The surface this antibody Fv covers on its target, a DUF2147 domain-containing protein from Gammaproteobacteria, combines a hydrophobic turn with neighbouring strands and charged loops.

Target: MKMPLISTSLSVLCGLLLLTTAQAADPHSPVGQWKTIDDKSGKPKSIVQITEDNGILTGKIVELLEGAAEKTCSKCEGNLQDKPLVGMRILWDLKKDGDEWIDGKIFNPADGGTYTSKAKLSSNGKTLEVTGKWMFFSKQQQWQRVN

Starting design: VH: EVQLQESGPSLVKPSQTLSLTCSVTGDSVTSGIWSWIRKFPGNKLEYMGYISYDGETNYHPSLKSRISITRDTSKNQYYLQLNSVTTEDTATYYCASVRKPVWGAGTTVTVSS VL: DIVLTQSPATLSVTPGDSVSLSCRASQSVDDDLHWYQQKSHESPRLLIKYASTRLSGIPSRFSGSGSGTDFTLSINSVETEDFGMYFCQQSQTSSPTFGGGTKLEIK

Predicted structure:
């Protein structure tokens, strides 16, 4: 949807086209913003911001999109019951191991569960394959880089 | 507290369909992941499949042609169907919540003519 | 399918003994290996998830270790309620499998 070729400096003045480039995310790092897709509807569900501290990744929901079913976590328990999804940490403790990030956790607000997670970046850096596993359950999602 | 109870026939004839019900209390079948596992004579456990909170299913490849897992959210139940059974399907069948986790007590099904 | 081989098949001990149960995978399952206990006439109970993480309410005498292909469940000072079957289970693949079990019985 978004391809920022030109930013705000495209004003009326003649003769000079100013091209501003968004600060490019490192295509070899999961750090940045990622769009998630609701599997049933196929619509964008959220924007997740991944950050790094001392080689460990953390991901938080920073925006909800049209595919989001709820704005709060109705299926959460304890201190997360009915808390806003925006600002919620959903991915943490991922550490790099070769071409993957492993031994992390992912929280799924749709069922209130925390799962062991790993992530793998596509070779062009535009897709992040995020896996959650527990016992018999395993689910993969493909997150699309926003920036 | 979450509790699961299996129910269904204890005897099924070869070539018939085995149908089992898991009744869930203390949680909703629309919240979490709900599985079926069986234990054969000789203590061999086999994962069969699950149905997740959004209705998505996953089946063990060896059973995929014969298995169906469904749910009825108004009754808070989920179901196992296993088609074309043989005596090798004789087992104790368990339903299990993945999230807590907790297993039902199991129900023994014998396939015999 | 990934084959999980548990050894020994039967382990006879006196309460108070410390024991180790082995689970070997036919290929690496990383840390996607879990341990269950099933006592007579009861449903299985998950003890250890992800090789070494003990579930809430499981006594500290149970511990798990290992990664890749070789895993161990240890019980420090076996108690009478610990007798029963123990199973390992891998979830590395979309076709999860169980080991054949180890029976822990009183000597």
């Amino acid at each position: 949807m978004k391809m920022p070729l030109i930013s705000t400096s495209l004003s009326v003045l003649c003769g000079l086209l100013l091209l501003t480039t968004a600060q490019a995310a490192d295509p070899h790092s999961p750090v940045g913003q990622w769009k998630t897709i609701d599997d049933k509807s196929g619509k964008p569900k959220s924007i997740v911001q991944i950050t790094e501290d001392n080689g460990i990744l953390t991901g938080k929901i920073v925006e909800l999109l049209e595919g989001a079913a709820e704005k709060t976590c109705s299926k959460c328990e304890g201190n997360l019951q009915d808390k806003p999804l925006v600002g919620m940490r959903i991915l943490w403790d991922l550490k790099k191991d070769g071409d993957e990030w492993i031994d992390g956790k992912i929280f799924n607000p749709a069922d209130g569960g925390t799962y062991t997670s790993k992530a793998k970046l596509s070779s062009n850096g535009k897709t992040l394959e995020v896996t959650g596993k527990w016992m018999f359950f395993s689910k993969q999602q493909q997150w699309q880089r926003v920036n | 507290e979450v509790q699961l109870q299996e129910s269904g026939p204890s005897l099924v004839k070869p070539s018939q369909t085995l149908s089992l019900t898991c009744s869930v209390t203390g949680d909703s079948v629309t919240s979490g992941i709900w599985s079926w596992i069986r234990k054969f004579p000789g203590n061999k456990l086999e994962y069969m499949g699950y149905i997740s909170y959004d209705g998505e299913t996953n089946y063990h490849p060896s059973l995929k042609s014969r298995i169906s897992i469904t749910r009825d959210t108004s009754k808070n139940q989920y179901y196992l169907q296993l088609n074309s059974v043989t005596t090798e399907d004789t087992a104790t069948y368990y339903c299990a919540s993945v999230r807590k986790p907790v297993w039902g007590a199991g129900t023994t099904v014998t396939v015999s003519s | 399918d990934i084959v999980l081989t548990q050894s020994p098949a039967t382990l006879s001990v006196t309460p108070g003994d410390s024991v180790s149960l082995s689970c070997r995978a036919s290929q690496s399952v990383d840390d996607d290996l879990h341990w269950y206990q099933q006592k007579s006439h009861e449903s299985p109970r998950l003890l250890i998830k992800y090789a070494s993480t003990r579930l809430s309410g499981i006594p500290s005498r149970f511990s798990g270790s290992g990664s890749g292909t070789d895993f161990t469940l240890s019980i420090n000072s076996v108690e009478t309620e610990d007798f029963g079957m123990y199973f390992c289970q891998q979830s590395q693949t979309s076709s999860p499998t169980f080991g054949g079990g180890t029976k822990l019985e009183i000597k």

Numbering is sequential along each chain. Binder residues are marked heavy or light, and all others are the target's. Both antibody chains meet the stretch of Trp134, Met135, Phe136 and Phe137, while the heavy chain also reaches Lys75, Glu77 and Asp111. Every structure and outcome here is a computed prediction, with no experiment behind it. Each mutant is built on and compared with the incumbent, the best design so far.

Q: Should I expect heavy aspartate 54 to glutamate and heavy arginine 99 to asparagine to leave binding intact, or change it?

A: The predicted change is for the worse. Heavy Asp54 forms a salt bridge with Lys139, and heavy Arg99 another with Glu77. The mutant cannot be placed reliably on the target, so contacts cannot show which swap is responsible.

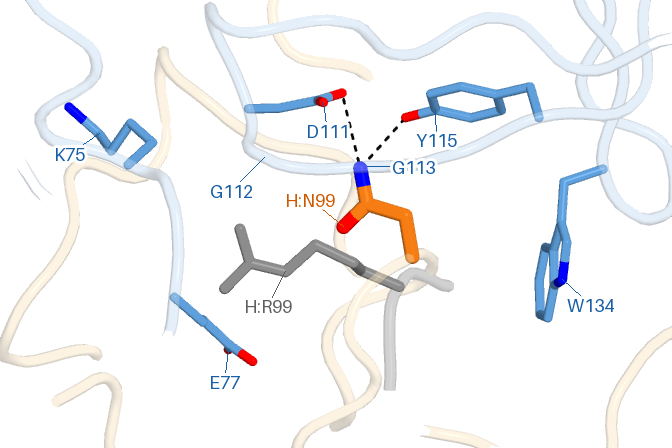
Heavy arginine 99 (gray) to asparagine (orange), with target residues including Glu77, Asp111 and Tyr115 in blue. These views use one predicted model apiece and draw its polar contacts as dashes; the description keeps to bonds found in a majority of the models.

Q: Would you expect heavy proline 101 to leucine and light aspartate 31 to asparagine to destabilise the complex?

A: No, it is predicted to be greatly stabilised, and both swaps are kept. In CDR-H3, heavy Pro101 touches only Met135, whereas leucine also reaches Trp134. Light Asp31 sits near the equally negative Asp103, while the neutral asparagine makes no lasting contact. More hydrophobic burial and less repulsion may both help.

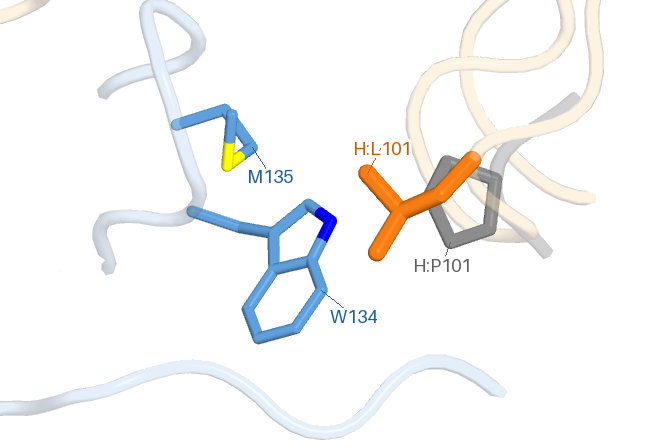
Heavy proline 101 to leucine, beside Trp134 and Met135.

Q: What's the likely effect of heavy tyrosine 50 to tryptophan and heavy tyrosine 53 to valine?

A: A predicted loss in binding. In CDR-H2, the tryptophan trades packing against Phe136 for a hydrogen bond to its backbone. The valine still touches Ala110 and Asp111 but cannot make the tyrosine's hydrogen bond to Asn108. Either loss could matter.

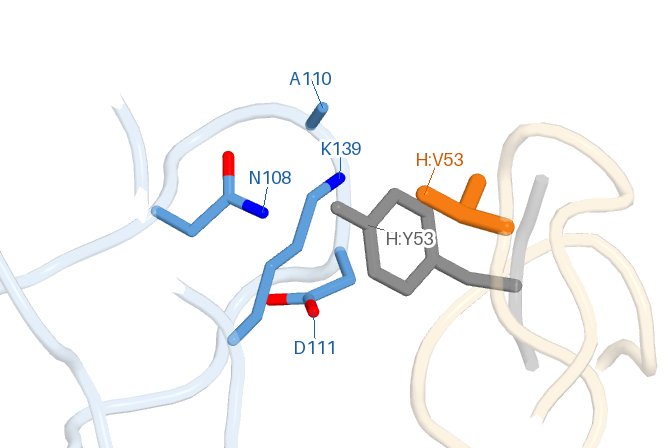
Heavy tyrosine 53 to valine, with Asn108, Ala110 and Asp111.

Q: Should I expect heavy serine 31 to alanine, heavy valine 98 to isoleucine and light tyrosine 50 to phenylalanine to leave binding intact?

A: No, modelled binding worsens. The alanine, like the serine, only grazes the target. The isoleucine leaves Met135 for Trp134 and Phe137, and the phenylalanine lacks the hydroxyl that bonds to the Met135 backbone. A looser hold on Met135 may be the cost.

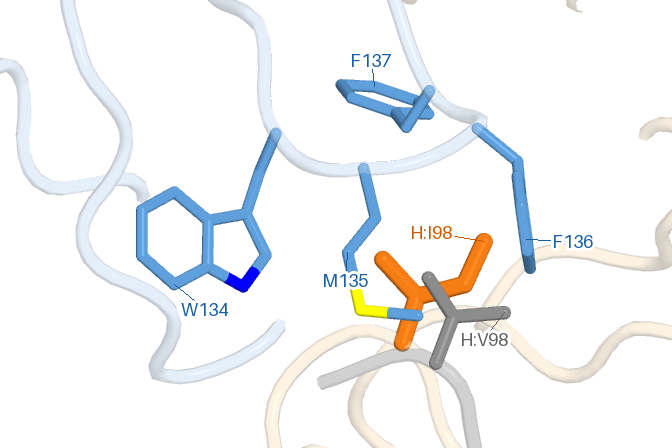
Heavy valine 98 to isoleucine, with Trp134 through Phe137.

Q: Would you expect heavy isoleucine 33 to aspartate and heavy serine 35 to arginine to destabilise the complex?

A: Yes, the prediction is a severe destabilisation. Heavy Ile33 rests against Tyr115 and Phe137, and heavy Ser35 brushes Phe136. No dependable structure emerges for the mutant, but charges are plausibly costly to bury among these rings.

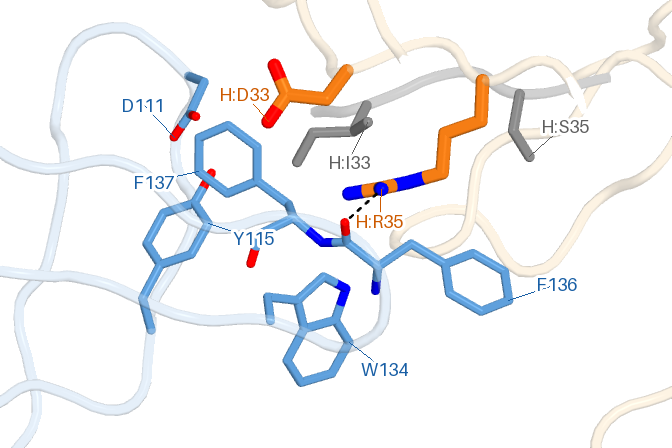
Heavy isoleucine 33 to aspartate and serine 35 to arginine, with Tyr115, Phe136 and Phe137.

Q: What's the likely effect of heavy tyrosine 53 to leucine, heavy glutamate 56 to serine and heavy arginine 99 to lysine?

A: No real change in predicted binding, so the incumbent stays. The leucine keeps touching Ala110 and Asp111 without bonding to Asn108, and the serine gives up a salt bridge to Lys40. The lysine holds the backbone of Asp111 but releases Gly112. These lost polar contacts appear dispensable, at least in this combination.

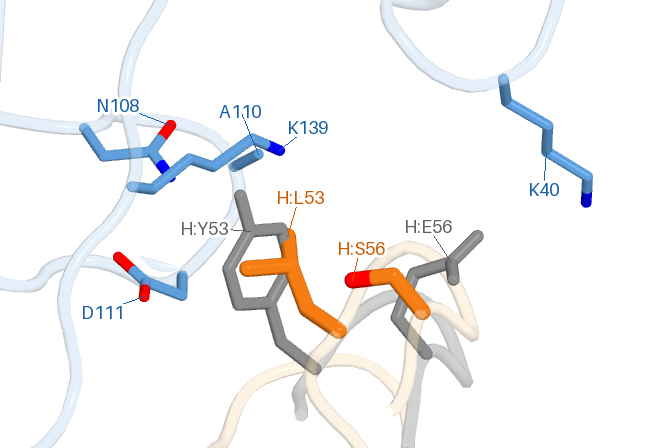
Heavy tyrosine 53 to leucine and glutamate 56 to serine, with Lys40, Asn108 and Asp111.

Q: Should I expect heavy serine 31 to arginine, heavy glutamate 56 to aspartate and heavy arginine 99 to asparagine to leave binding intact, or change it?

A: The predicted change is for the better, and all three swaps carry forward. From CDR-H1, the long heavy Arg31 forms a salt bridge with Glu77 and bonds to the Lys75 backbone. Heavy Asp56 keeps the bridge to Lys40, and heavy Asn99 bonds to Tyr115 instead of Asp111 and Gly112. The first mutant has this same asparagine, so its effect cannot be read apart from the accompanying swaps.

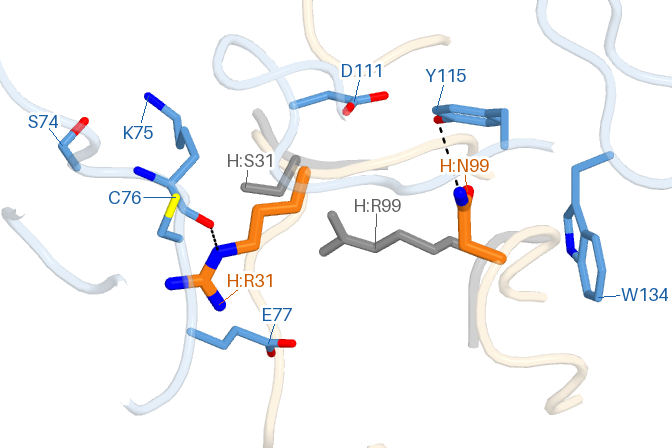
Heavy serine 31 to arginine and arginine 99 to asparagine, with Lys75, Glu77 and Tyr115.

Q: Would you expect light aspartate 32 to tryptophan and light serine 91 to isoleucine to destabilise the complex?

A: Yes, it is predicted to be much less stable. Light Asp32 lies near the positive Lys133, and light Ser91 fits against Met135 and Phe136. The larger side chains may crowd the turn, though the mutant's placement is too uncertain to tell.

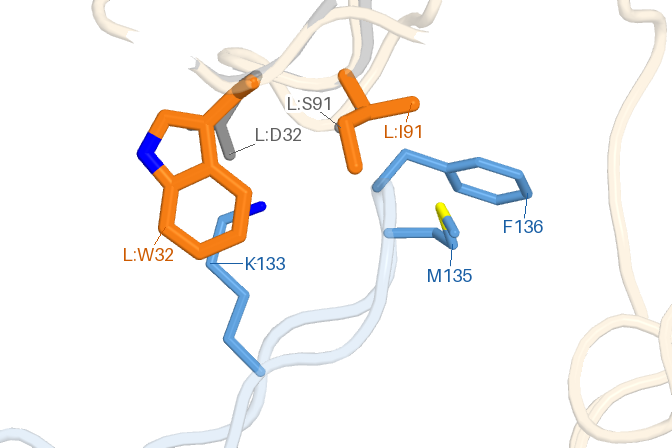
Light serine 91 to isoleucine and aspartate 32 to tryptophan, overlaid on the incumbent's pose, with Lys133, Met135 and Phe136.

Q: What's the likely effect of heavy serine 52 to tyrosine and light serine 91 to threonine?

A: A gain in predicted binding, making this the incumbent. Heavy Ser52 has no persistent partner, whereas tyrosine hydrogen-bonds to Asp111 and lies against it, Phe137 and Lys139. Neighbouring heavy Tyr53 loses its bonds to Asn108 and Lys139. Light Thr91 repeats the serine's contacts, including a backbone bond to Lys133, though the two swaps' contributions cannot be separated.

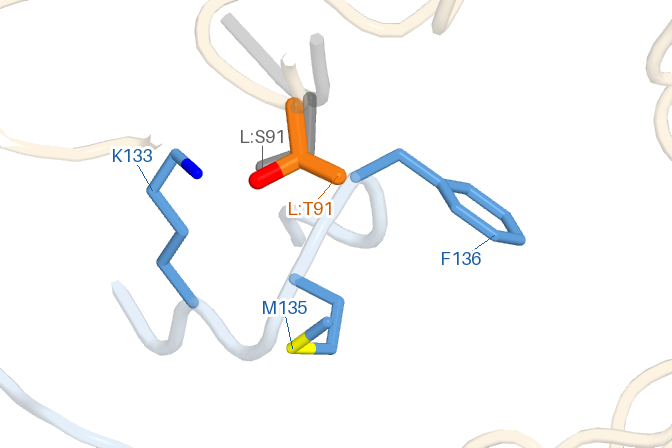
Light serine 91 to threonine, with Lys133, Met135 and Phe136.

Q: Should I expect heavy glycine 32 to arginine and heavy leucine 101 to histidine to leave binding intact?

A: No, computed binding worsens. The arginine adds a salt bridge to Glu77 and a bond to the Gly112 backbone, and the histidine still touches Trp134 and Met135. The contacts do not explain the loss, though polar histidine may suit that patch less than leucine.

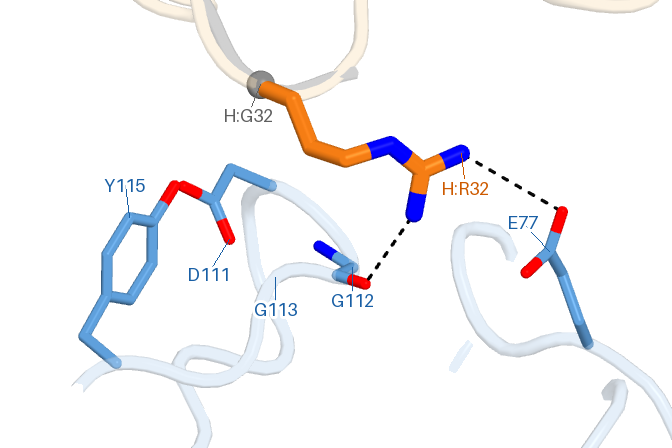
Heavy glycine 32 to arginine, with Glu77, Asp111 and Gly112.

Q: Would you expect heavy arginine 31 to serine, heavy tyrosine 52 to serine and light threonine 91 to serine to destabilise the complex?

A: Yes, strongly, in the prediction. The arginine's links to Lys75 and Glu77 vanish, as do all the tyrosine's contacts, while light Ser91 keeps the threonine's partners. Heavy Tyr53 regains its hydrogen bonds, apparently without making up the difference.

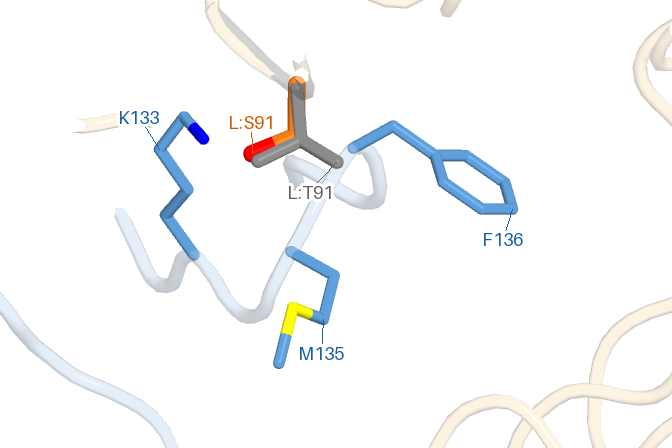
Light threonine 91 to serine, with Lys133, Met135 and Phe136.

Q: What's the likely effect of heavy threonine 30 to valine and heavy arginine 31 to isoleucine?

A: A loss in binding is expected. Both new side chains lean on Lys75, but isoleucine cannot supply the arginine's salt bridge to Glu77 or its bond to the Lys75 backbone. Packing alone seems a poor substitute on this charged loop.

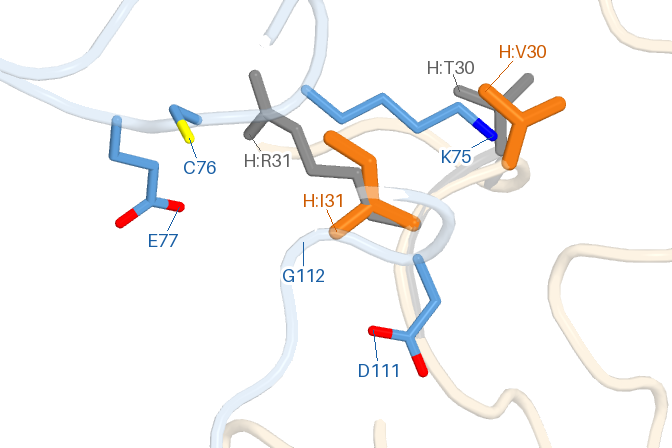
Heavy arginine 31 to isoleucine and threonine 30 to valine, with Lys75, Glu77 and Gly112.

Q: Should I expect heavy threonine 30 to phenylalanine, heavy valine 98 to phenylalanine and heavy asparagine 99 to isoleucine to leave binding intact, or change it?

A: The predicted change is much for the worse. Heavy Phe98 touches everything from Trp134 to Phe137, but heavy Phe30 and heavy Ile99 replace hydrogen bonds to Lys75 and Tyr115 with packing. Light Thr91 also loses its bond to Lys133, suggesting that the bulk disturbs the wider fit.

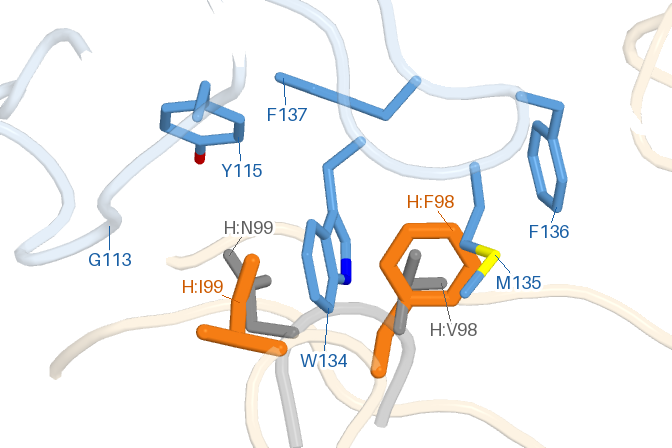
Heavy valine 98 to phenylalanine and asparagine 99 to isoleucine, with Tyr115 and Trp134 through Phe137.

Q: Would you expect light threonine 91 to phenylalanine and light proline 96 to leucine to destabilise the complex?

A: Yes, modelled stability falls sharply. Both original CDR-L3 residues sit against Phe136, and the threonine also meets Met135. The mutant yields no trustworthy arrangement, so a shortage of room is only an inference.

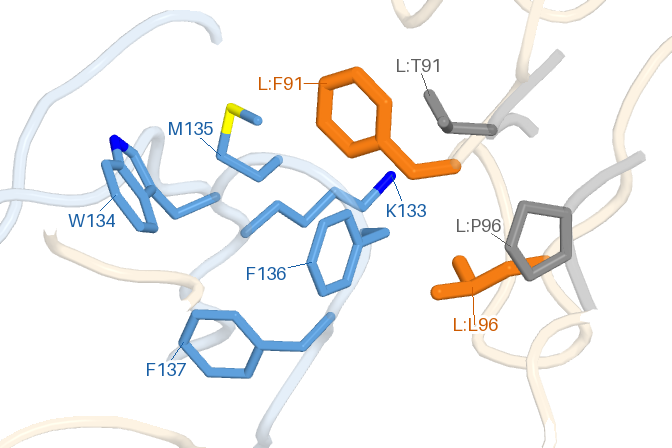
Light threonine 91 to phenylalanine and proline 96 to leucine, with Lys133 through Phe137.

Q: What's the likely effect of heavy glycine 32 to lysine and heavy valine 98 to methionine?

A: A large loss in predicted binding. The methionine keeps the valine's contacts, while the lysine touches Gly113 but lacks the glycine's backbone bond to Asp111. Heavy Thr30 and heavy Ile33 also lose hold of Lys75 and Tyr115, which suggests that CDR-H1 shifts.

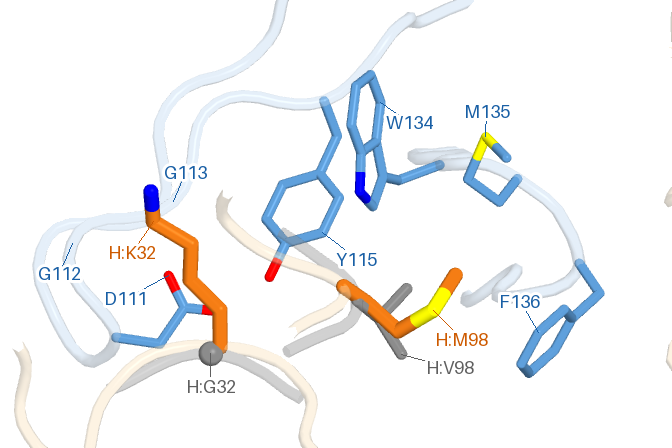
Heavy valine 98 to methionine and glycine 32 to lysine, with Asp111, Gly113, Met135 and Phe136.

The best design overall is the ninth mutant, predicted to bind far better than the start. It carries heavy Arg31, Tyr52, Asp56, Asn99 and Leu101, with light Asn31 and Thr91.

Final design: VH: EVQLQESGPSLVKPSQTLSLTCSVTGDSVTRGIWSWIRKFPGNKLEYMGYIYYDGDTNYHPSLKSRISITRDTSKNQYYLQLNSVTTEDTATYYCASVNKLVWGAGTTVTVSS VL: DIVLTQSPATLSVTPGDSVSLSCRASQSVDNDLHWYQQKSHESPRLLIKYASTRLSGIPSRFSGSGSGTDFTLSINSVETEDFGMYFCQQTQTSSPTFGGGTKLEIK

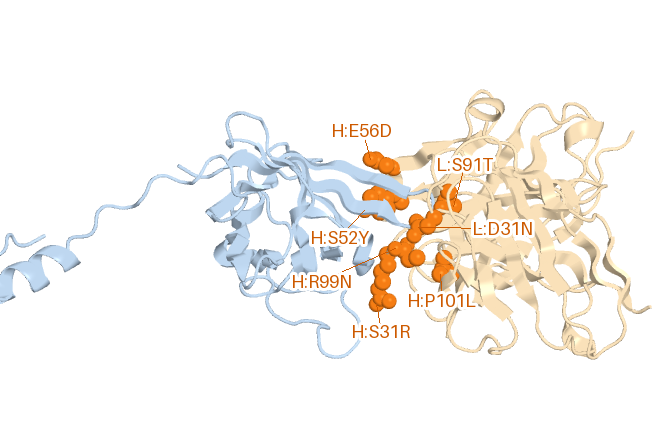
The whole final complex, with the target pale blue, the binder pale orange and side chains that differ from the start as orange spheres.

The predictions favour a snug, mostly hydrophobic cradle for Trp134 through Phe137. That means aliphatic side chains like heavy Ile33, Val98 and Leu101, tyrosine at position 50 of both chains, and compact residues like light Thr91 and Pro96.

Around it, they favour matched polar partners: heavy Arg31 for Glu77, heavy Tyr52 and the backbone of heavy Gly32 for Asp111, heavy Asn99 for Tyr115, and light Asp32 for Lys133, with a neutral residue at light position 31. Heavy positions 53 and 56 appear more forgiving.

They disfavour charges at heavy positions 33 and 35, long side chains at heavy position 32, and bulky ones at heavy position 98 or light positions 32, 91 and 96. Because every mutant combines swaps, these preferences are firmer for the combinations than for any single residue.